Researcher: The target is a zinc finger CHC2-type domain-containing protein from Comamonadaceae: MGNFIKEQLPDPVSFYESVGLVLQPGKKWRTTRCEFHGSSDSMRVNSDSGAFVCMAGCGAKGGDVLAYHMASNGVGFVEAAKALGAYRDDGKPHQGSAKPSPVPARALLEVAALELTICTMVLADAMNGFINDGDFDRFREATGRVIYISEVANA

The starting design is a nanobody, with both chains numbered sequentially: QVQLVESGGGLVQAGGSLKVSCAASGRTSSIFGMAWFRQAPGKEREFVSGIDFEGVTHYADSVKGRFTISRDNTKNTVSLQMDSLKPEDTAVYYCAALLDDFGYGLGGFGGYYWGQGTQVTVSS

Co-folded model of the target and the binder:
């Protein structure tokens, strides 16, 4: 269903506080605990966009509160969007949409281009025999993200 | 993408000091933060210290008060000043860069870009 309504996502500060995080004072980027590995002050969150990143190396990061909900609850895009009140389910079987996706195509392409760039770098290292387990894991995540972006674009 | 080159490793006696540095090149405008990790023989790679684009620092408990991470004015070079070194600090120290690749509407975990490492050996 292509009924995602980005403007219905909760305000980032309200969202992070609602999940129990205490945001230290700051302008745009504010520090809080990382619930993904349990560190007390390693997570940076963007109060405007909802982006998050763990600086202590657990790898948790995402571009908005939807991504955070997906990661913290282990759920997919549609389920997370519904949980956050940003998805309208009209009850129809999924068909092609007559209207554009609410997620801007350019934003999706920018993320896909980044992930494909990462894949190219890992492939180059693999051809030269320099790949390690971490590189392979990042490659698998990058390819999975590209596939997921395609699903979002078609929803 | 980003290339990371560590320097400054070496042999030092316990209680001594050493400074390691990491220079980033390539698409450095995409770097959100840089960090140091270390890996001792037979152990998992572990986080040591990190610094983000705003200068916010983080330290593993095992190095707090002894190690200081800093960034130069260009924000393409980070250094780790290591004081009061102990034999258990002996490891290969890896520079890492975390990119500003936050996905729109995506959840998950991302990785660091890694340097090749520099050996730090602390003799007892």
């Amino acid at each position: 269903m292509g009924n995602f309504i980005k403007e219905q996502l909760p305000d980032p500060v309200s969202f992070y506080e609602s999940v129990g995080l205490v945001l230290q004072p700051g302008k745009k980027w504010r520090t809080t605990r990382c619930e993904f590995h349990g560190s007390s002050d390693s997570m940076r969150v963007n109060s405007d966009s909802g982006a998050f990143v763990c600086m202590a190396g657990c790898g948790a990061k995402g571009g908005d509160v939807l991504a955070y909900h997906m990661a913290s609850n282990g759920v997919g895009f549609v389920e997370a969007a519904k949980a956050l009140g940003a998805y309208r389910d009209d009850g129809k079987p999924h068909q092609g949409s007559a209207k554009p996706s609410p997620v801007p195509a350019r934003a999706l392409l920018e993320v896909a281009a980044l992930e494909l760039t990462i894949c190219t770098m890992v492939l180059a290292d693999a051809m030269n025999g320099f790949i390690n387990d971490g590189d392979f894991d990042r490659f698998r995540e990058a390819t999975g993200r590209v596939i997921y972006i395609s699903e979002v674009a078609n929803a | 993408q980003v290339q990371l080159v560590e320097s400054g490793g070496g042999l030092v006696q316990a209680g001594g000091s050493l400074k390691v540095s990491c220079a980033a090149s390539g698409r450095t405008s995409s770097i959100f933060g840089m960090a140091w990790f270390r890996q001792a023989p037979g152990k998992e790679r572990e986080f040591v210290s990190g610094i983000d684009f705003e200068g916010v620092t983080h330290y593993a408990d095992s190095v707090k008060g002894r190690f200081t991470i800093s960034r130069d004015n260009t924000k393409n070079t980070v250094s780790l000043q290591m004081d009061s070194l102990k034999p258990e600090d002996t490891a290969v120290y890896y520079c890492a860069a975390l990119l500003d690749d936050f996905g729109y509407g995506l959840g998950g975990f991302g990785g660091y870009y890694w340097g090749q490492g520099t050996q730090v050996t602390v003799s007892s």

How does it sit?

Modeller: Every structure and outcome here is a computed view of the interface, with nothing measured in a lab. The binder's Phe32, Phe53, Leu98 and Phe102 cover a hydrophobic patch around target Trp29, Val53 and Met55. In CDR2, Asp52 and Glu54 form salt bridges with target Arg44. CDR3 runs along target Gly59 to Lys61, while framework Phe37 and Phe47 meet target Gly57 and Ala56.

Researcher: In CDR3, Gly107 only grazes target Ala67. What does G107Y do?

Modeller: The score is essentially unchanged, so the starting design remains the current lead. The binder shifts and Tyr107 meets target Arg138, but lost polar bonds to target Lys61 may offset that.

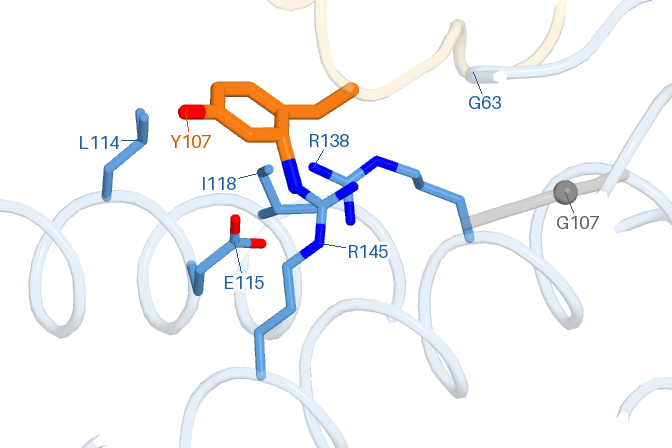
G107Y near target Leu114 and Arg138, with the old side chain gray, the new one orange and target residues blue. In every panel, a dashed line is a polar contact in that particular model; the text counts only contacts that most of the models share.

Researcher: His58 hydrogen-bonds to the target's Asp41 backbone and touches its Ser42 and Met55, while Gly110 pairs backbones with target Gly59. What about H58F+G110D?

Modeller: That is a better predicted binder and becomes the current lead. In a shifted pose, Phe58 lies against target Asp41, Ser42, Arg44 and Met55, while Asp110 has no stable partner. A more hydrophobic ring plausibly suits this patch, though the two mutations are not separated.

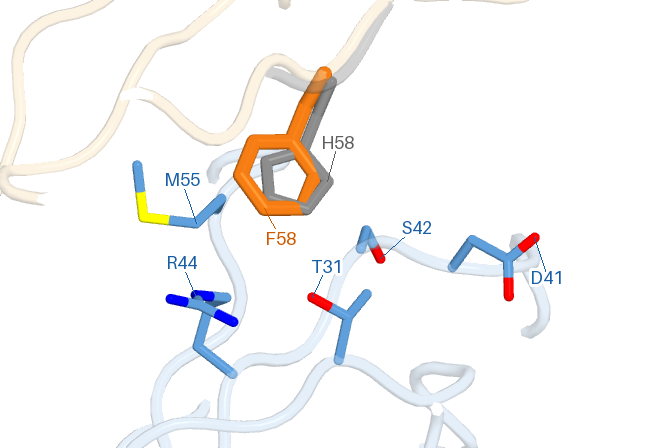
H58F beside target Asp41, Ser42, Arg44 and Met55.

Researcher: Arg27 in CDR1 has no lasting contact, and Phe58 covers that patch. How does R27S+F58H fare?

Modeller: It is inferior by the score. Ser27 stays unengaged, and His58 reaches only target Ser42 and Met55. That points toward phenylalanine mattering at 58, without excluding an effect of R27S.

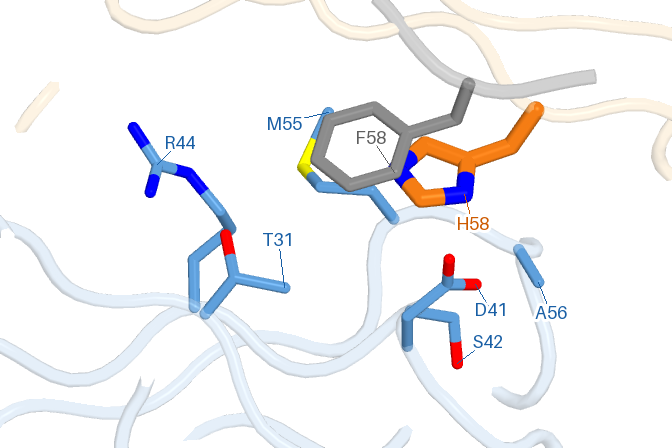
F58H beside target Ser42, Arg44 and Met55.

Researcher: And G111S, where the glycine brushes target Lys61?

Modeller: The predicted effect is neutral. Ser111 also just brushes it, and although binder Asp101 regains a salt bridge to that lysine as the pose moves, no benefit shows.

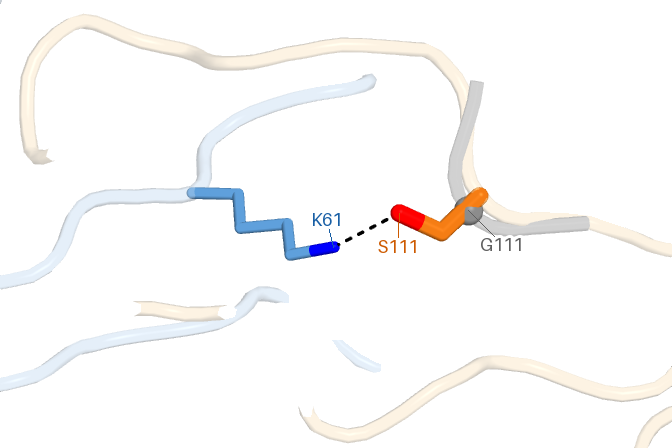
G111S near target Lys61.

Researcher: Tyr112 now lightly touches target Cys54 and Gly57. What happens with Y112R?

Modeller: It scores level with the current lead. Arg112 finds no steady partner, suggesting that the tyrosine's light contacts contribute little.

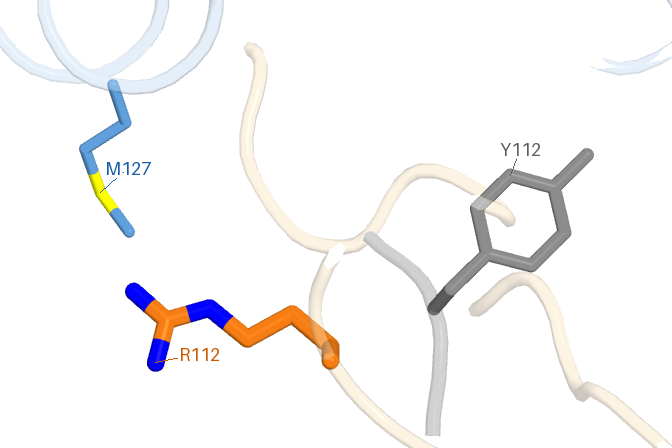
Y112R with target Met127.

Researcher: What about F58K, replacing the ring against target Asp41, Ser42, Arg44 and Met55?

Modeller: That is a far poorer predicted binder, with no reliable placement on the target. Lysine probably suffers both from losing the flat hydrophobic surface and from bringing positive charge beside target Arg44.

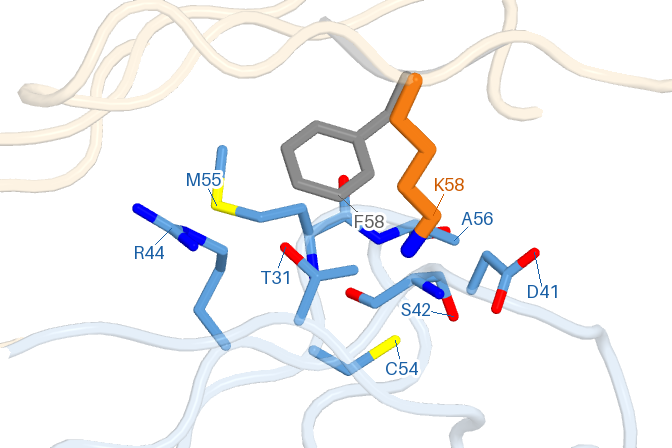
F58K laid onto the earlier pose, near target Asp41, Arg44 and Met55.

Researcher: Phe53 rests on target Trp29, and Phe58 on the patch around target Met55. What does F53W+F58H give?

Modeller: The predicted effect is strongly negative, and the pose becomes uncertain. The earlier design containing F58H falls less, so the bulkier Trp53 may add crowding, but it is not tested alone.

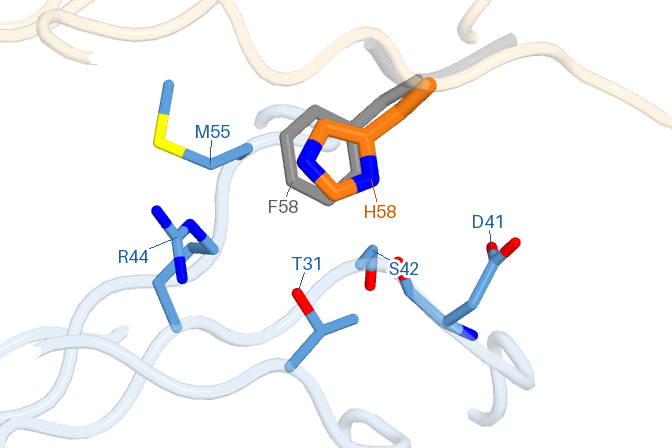
F58H near target Asp41, Ser42, Arg44 and Met55.

Researcher: Gly108 skims target Gly59. How does G108D compare?

Modeller: There is no real change by the score. Asp108 still only skims that residue, so its charge apparently finds nothing to pair with.

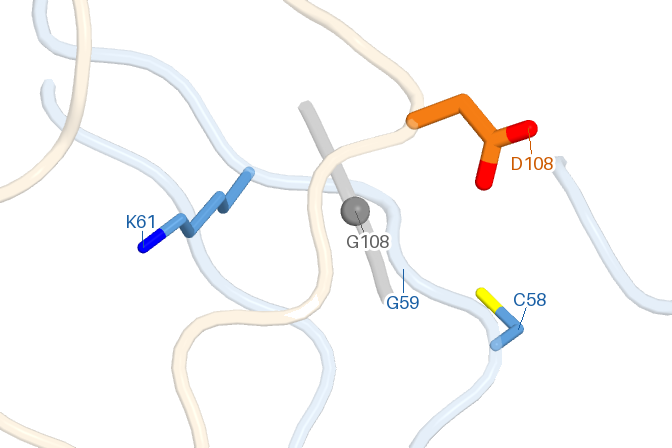
G108D near target Cys58, Gly59 and Lys61.

Researcher: And the uncharged G108N, at that same marginal contact?

Modeller: It is an equivalent predicted binder. The pose moves, but Asn108 remains at the fringe of target Gly59, its amide adding no lasting hydrogen bond.

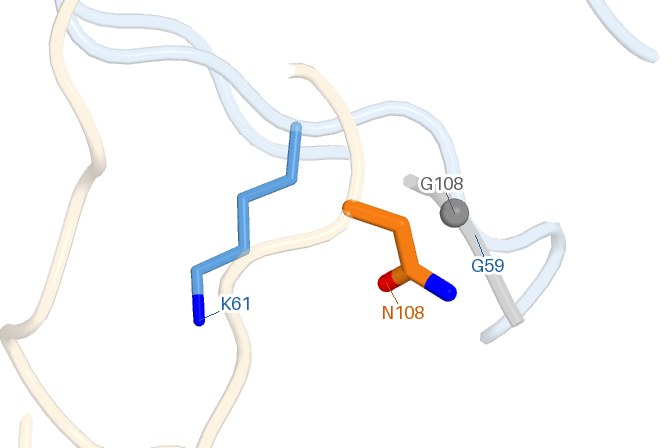
G108N near target Gly59 and Lys61.

Researcher: What if that glycine by target Gly59 becomes hydrophobic, with G108L?

Modeller: The score holds steady. The binder shifts and Leu108 has no persistent contact. Since acid, amide and hydrocarbon fare alike, this side chain probably lies outside the interface's core.

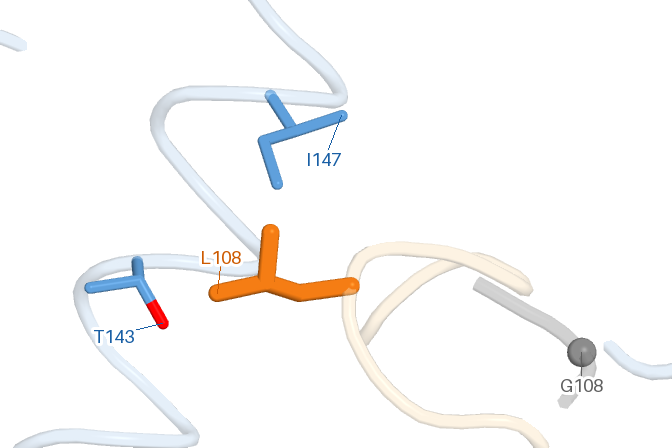
G108L with target Thr143 and Ile147.

Researcher: Phe32 in CDR1 contacts target Trp29, Arg44, Val53 and Met55. What follows from F32V?

Modeller: It is far inferior by the score, and no dependable pose emerges. Valine is hydrophobic too, but likely too short to span those residues as the ring does.

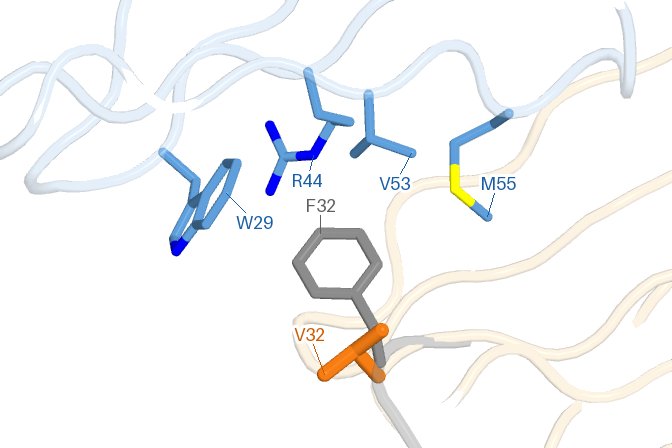
F32V laid onto the earlier pose, among target Trp29, Arg44, Val53 and Met55.

Researcher: Consider R27L+F53V+F109T. Of the old residues, only Phe53 has a steady contact, with target Trp29.

Modeller: Together their predicted effect is neutral. Leu27 grazes target Ile131, while Val53 and Thr109 are unengaged. In the altered pose, binder Glu54 meets target Trp29, and binder Tyr104 meets target Arg140 and Gly144, perhaps compensating for the missing ring at 53.

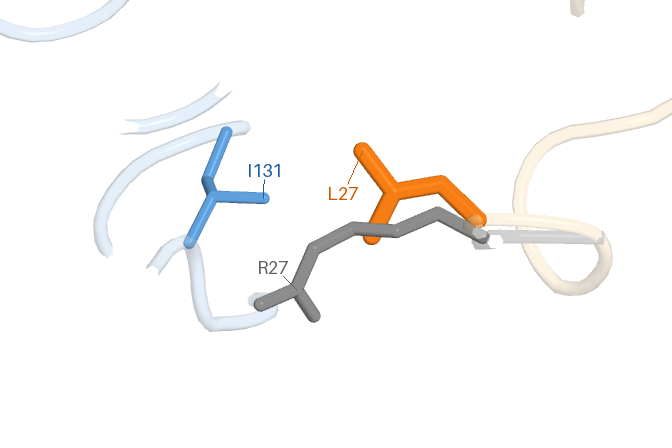
R27L near target Ile131.

Researcher: Glu54 forms a salt bridge with target Arg44, and Val56 leans on the same arginine. What about E54Y+V56Y?

Modeller: This is a much poorer predicted binder, which cannot be placed with confidence. Losing the charge pair, crowding the arginine with large rings, or both could explain it.

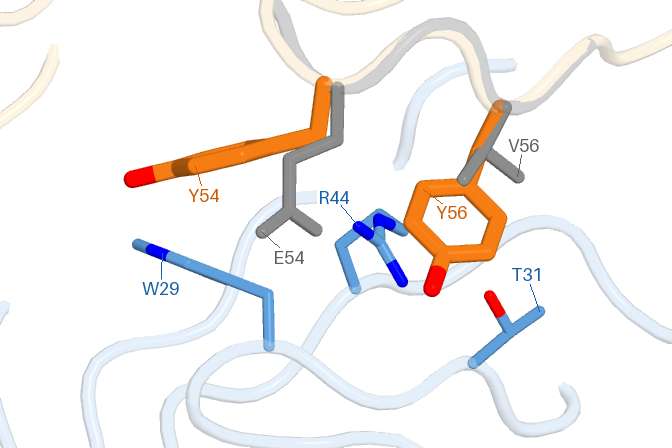
E54Y+V56Y laid onto the earlier pose, near target Trp29, Thr31 and Arg44.

Researcher: Gly105 just reaches target Lys61, and Gly107 now has no stable contact. What does G105V+G107D do?

Modeller: It ties with the current lead by the score. Neither new side chain engages the target, which may be why, although the Asp101 salt bridge to target Lys61 returns in a shifted pose.

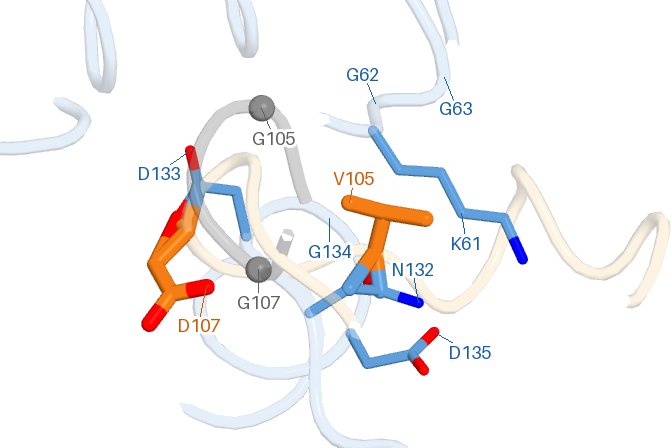
G105V+G107D near target Lys61, Gly62 and Gly63.

Researcher: With Gly107 unengaged, how does G107Y fare on the H58F+G110D background?

Modeller: The predicted effect is positive, and this becomes the current lead. The pose adjusts, and Tyr107 lies against target Ala67, Met70 and Ala71, a nonpolar helical surface that should suit a ring. In the starting design the same mutation meets target Arg138 instead, so its value seems to depend on how the loop is positioned.

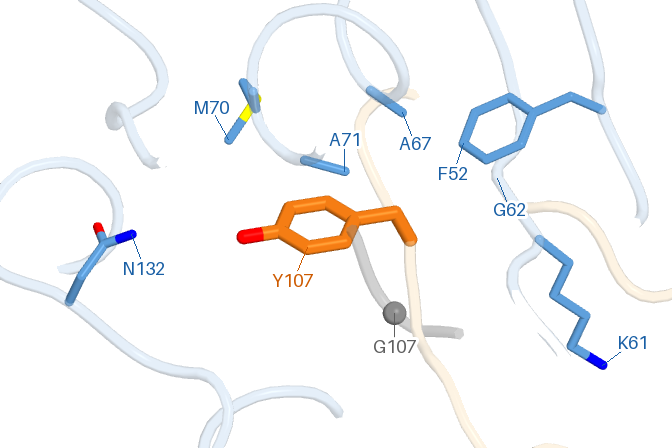
G107Y beside target Ala67, Met70 and Ala71.

Researcher: In this lead, Gly108 shares a backbone hydrogen bond with target Lys61. What comes of G108R?

Modeller: It is a comparable predicted binder. Arg108 keeps the bond and rests against the lysine, which binder Leu99 also bonds through its backbone as the pose shifts. These added contacts do not explain the flat result.

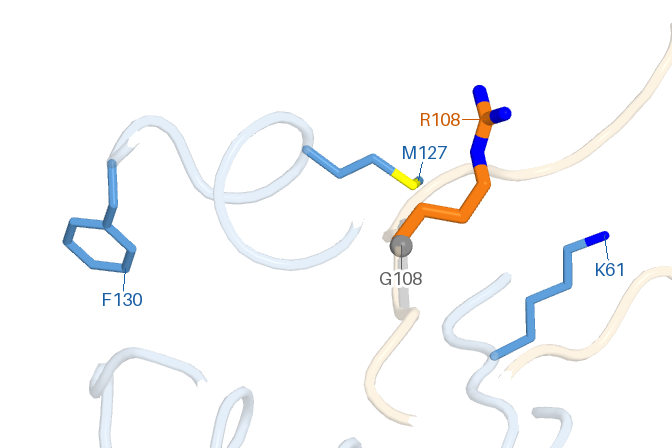
G108R with target Lys61, Met127 and Phe130.

Researcher: And G108S, at that same backbone bond to target Lys61?

Modeller: It is neither superior nor inferior by the score. The bond persists, Leu99 again bonds the lysine, and binder Leu106 and Tyr107 reach target Ala124 and Asn128. Position 108 seems to work mainly through its backbone, which fits its tolerance of every side chain tried.

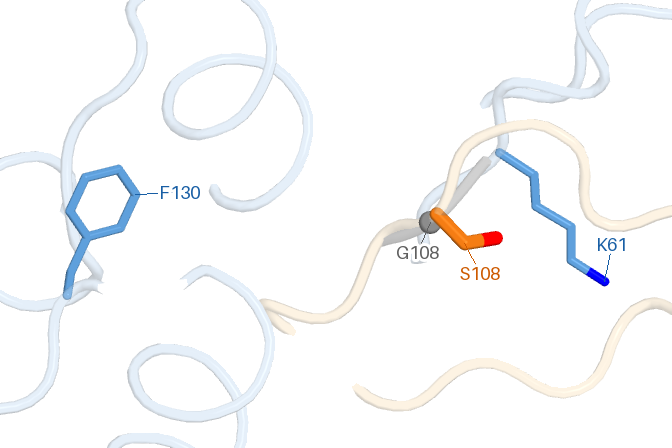
G108S with target Lys61 and Phe130.

Researcher: Gly103 brushes target Gly63, Tyr104 lies against target Phe4 and Lys6, and Gly108 bonds to target Lys61. What about G103P+Y104E+G108S?

Modeller: It is superior by the score and becomes the current lead. Pro103 meets target Val111, Glu104 forms a salt bridge with target Lys6, and Ser108 keeps the backbone bond. As the pose shifts, the binder's Leu99 and Asp101 backbones bond to target Lys61 and its Leu98 reaches target Met55, while its Phe32 leaves target Arg44. Proline may stiffen the loop while glutamate supplies a complementary charge. G108S alone is neutral, so the other two are the likelier contributors, though neither is isolated.

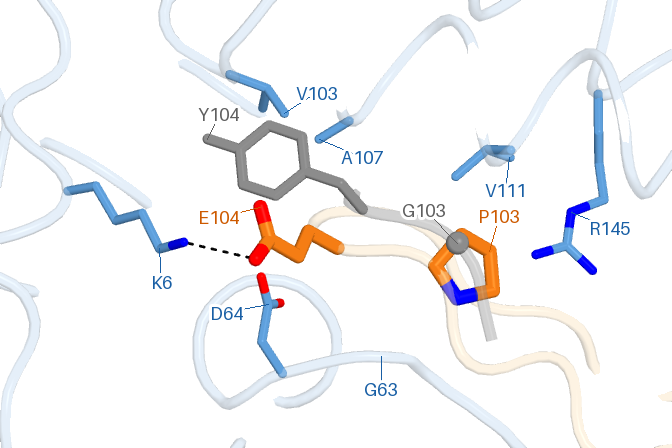
G103P+Y104E near target Lys6, Gly63 and Val111.

Researcher: Which design is best overall?

Modeller: The one carrying H58F+G103P+Y104E+G107Y+G108S+G110D, a far better predicted binder than the start, with a confidently modelled interface: QVQLVESGGGLVQAGGSLKVSCAASGRTSSIFGMAWFRQAPGKEREFVSGIDFEGVTFYADSVKGRFTISRDNTKNTVSLQMDSLKPEDTAVYYCAALLDDFPEGLYSFDGYYWGQGTQVTVSS

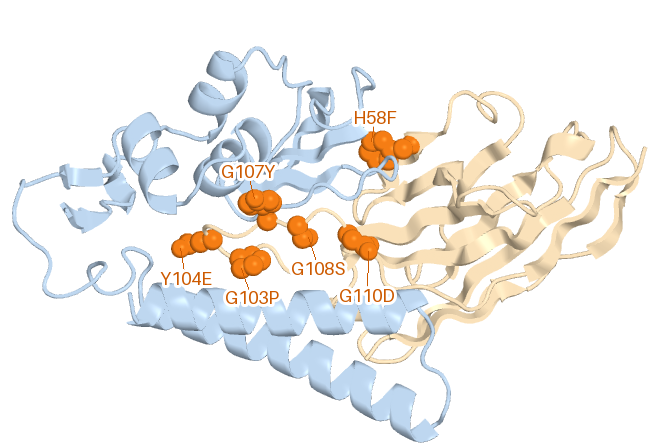
The whole final complex, with the target pale blue, the binder pale orange and side chains that differ from the start as orange spheres.

Researcher: So what does this target want from a binder?

Modeller: The predictions favor aromatic cover of the target's Trp29, Val53 and Met55 surface and its neighbour Arg44. Phenylalanine at binder positions 32 and 58 has the clearest support. Phe102 shares that surface but is never varied. Around target Arg44, the favored designs keep acidic Asp52 and Glu54 with a compact Val56.

In CDR3, they favor backbone hydrogen bonds along target Gly59 to Asp64, and a tyrosine at 107 when it can reach target Met70 and Ala71. Pro103 and Glu104, facing target Val111 and Lys6, are favored as part of a combination. Binder positions 108, 111 and 112 accept the single mutations tried without gaining from them.

The predictions argue against shrinking binder Phe32 to valine, putting lysine at 58, placing tyrosines at both 54 and 56, or combining Trp53 with His58. Extra contacts at the edge often leave predicted binding unchanged, so the aromatic and acidic core is the part to preserve while CDR3 is varied.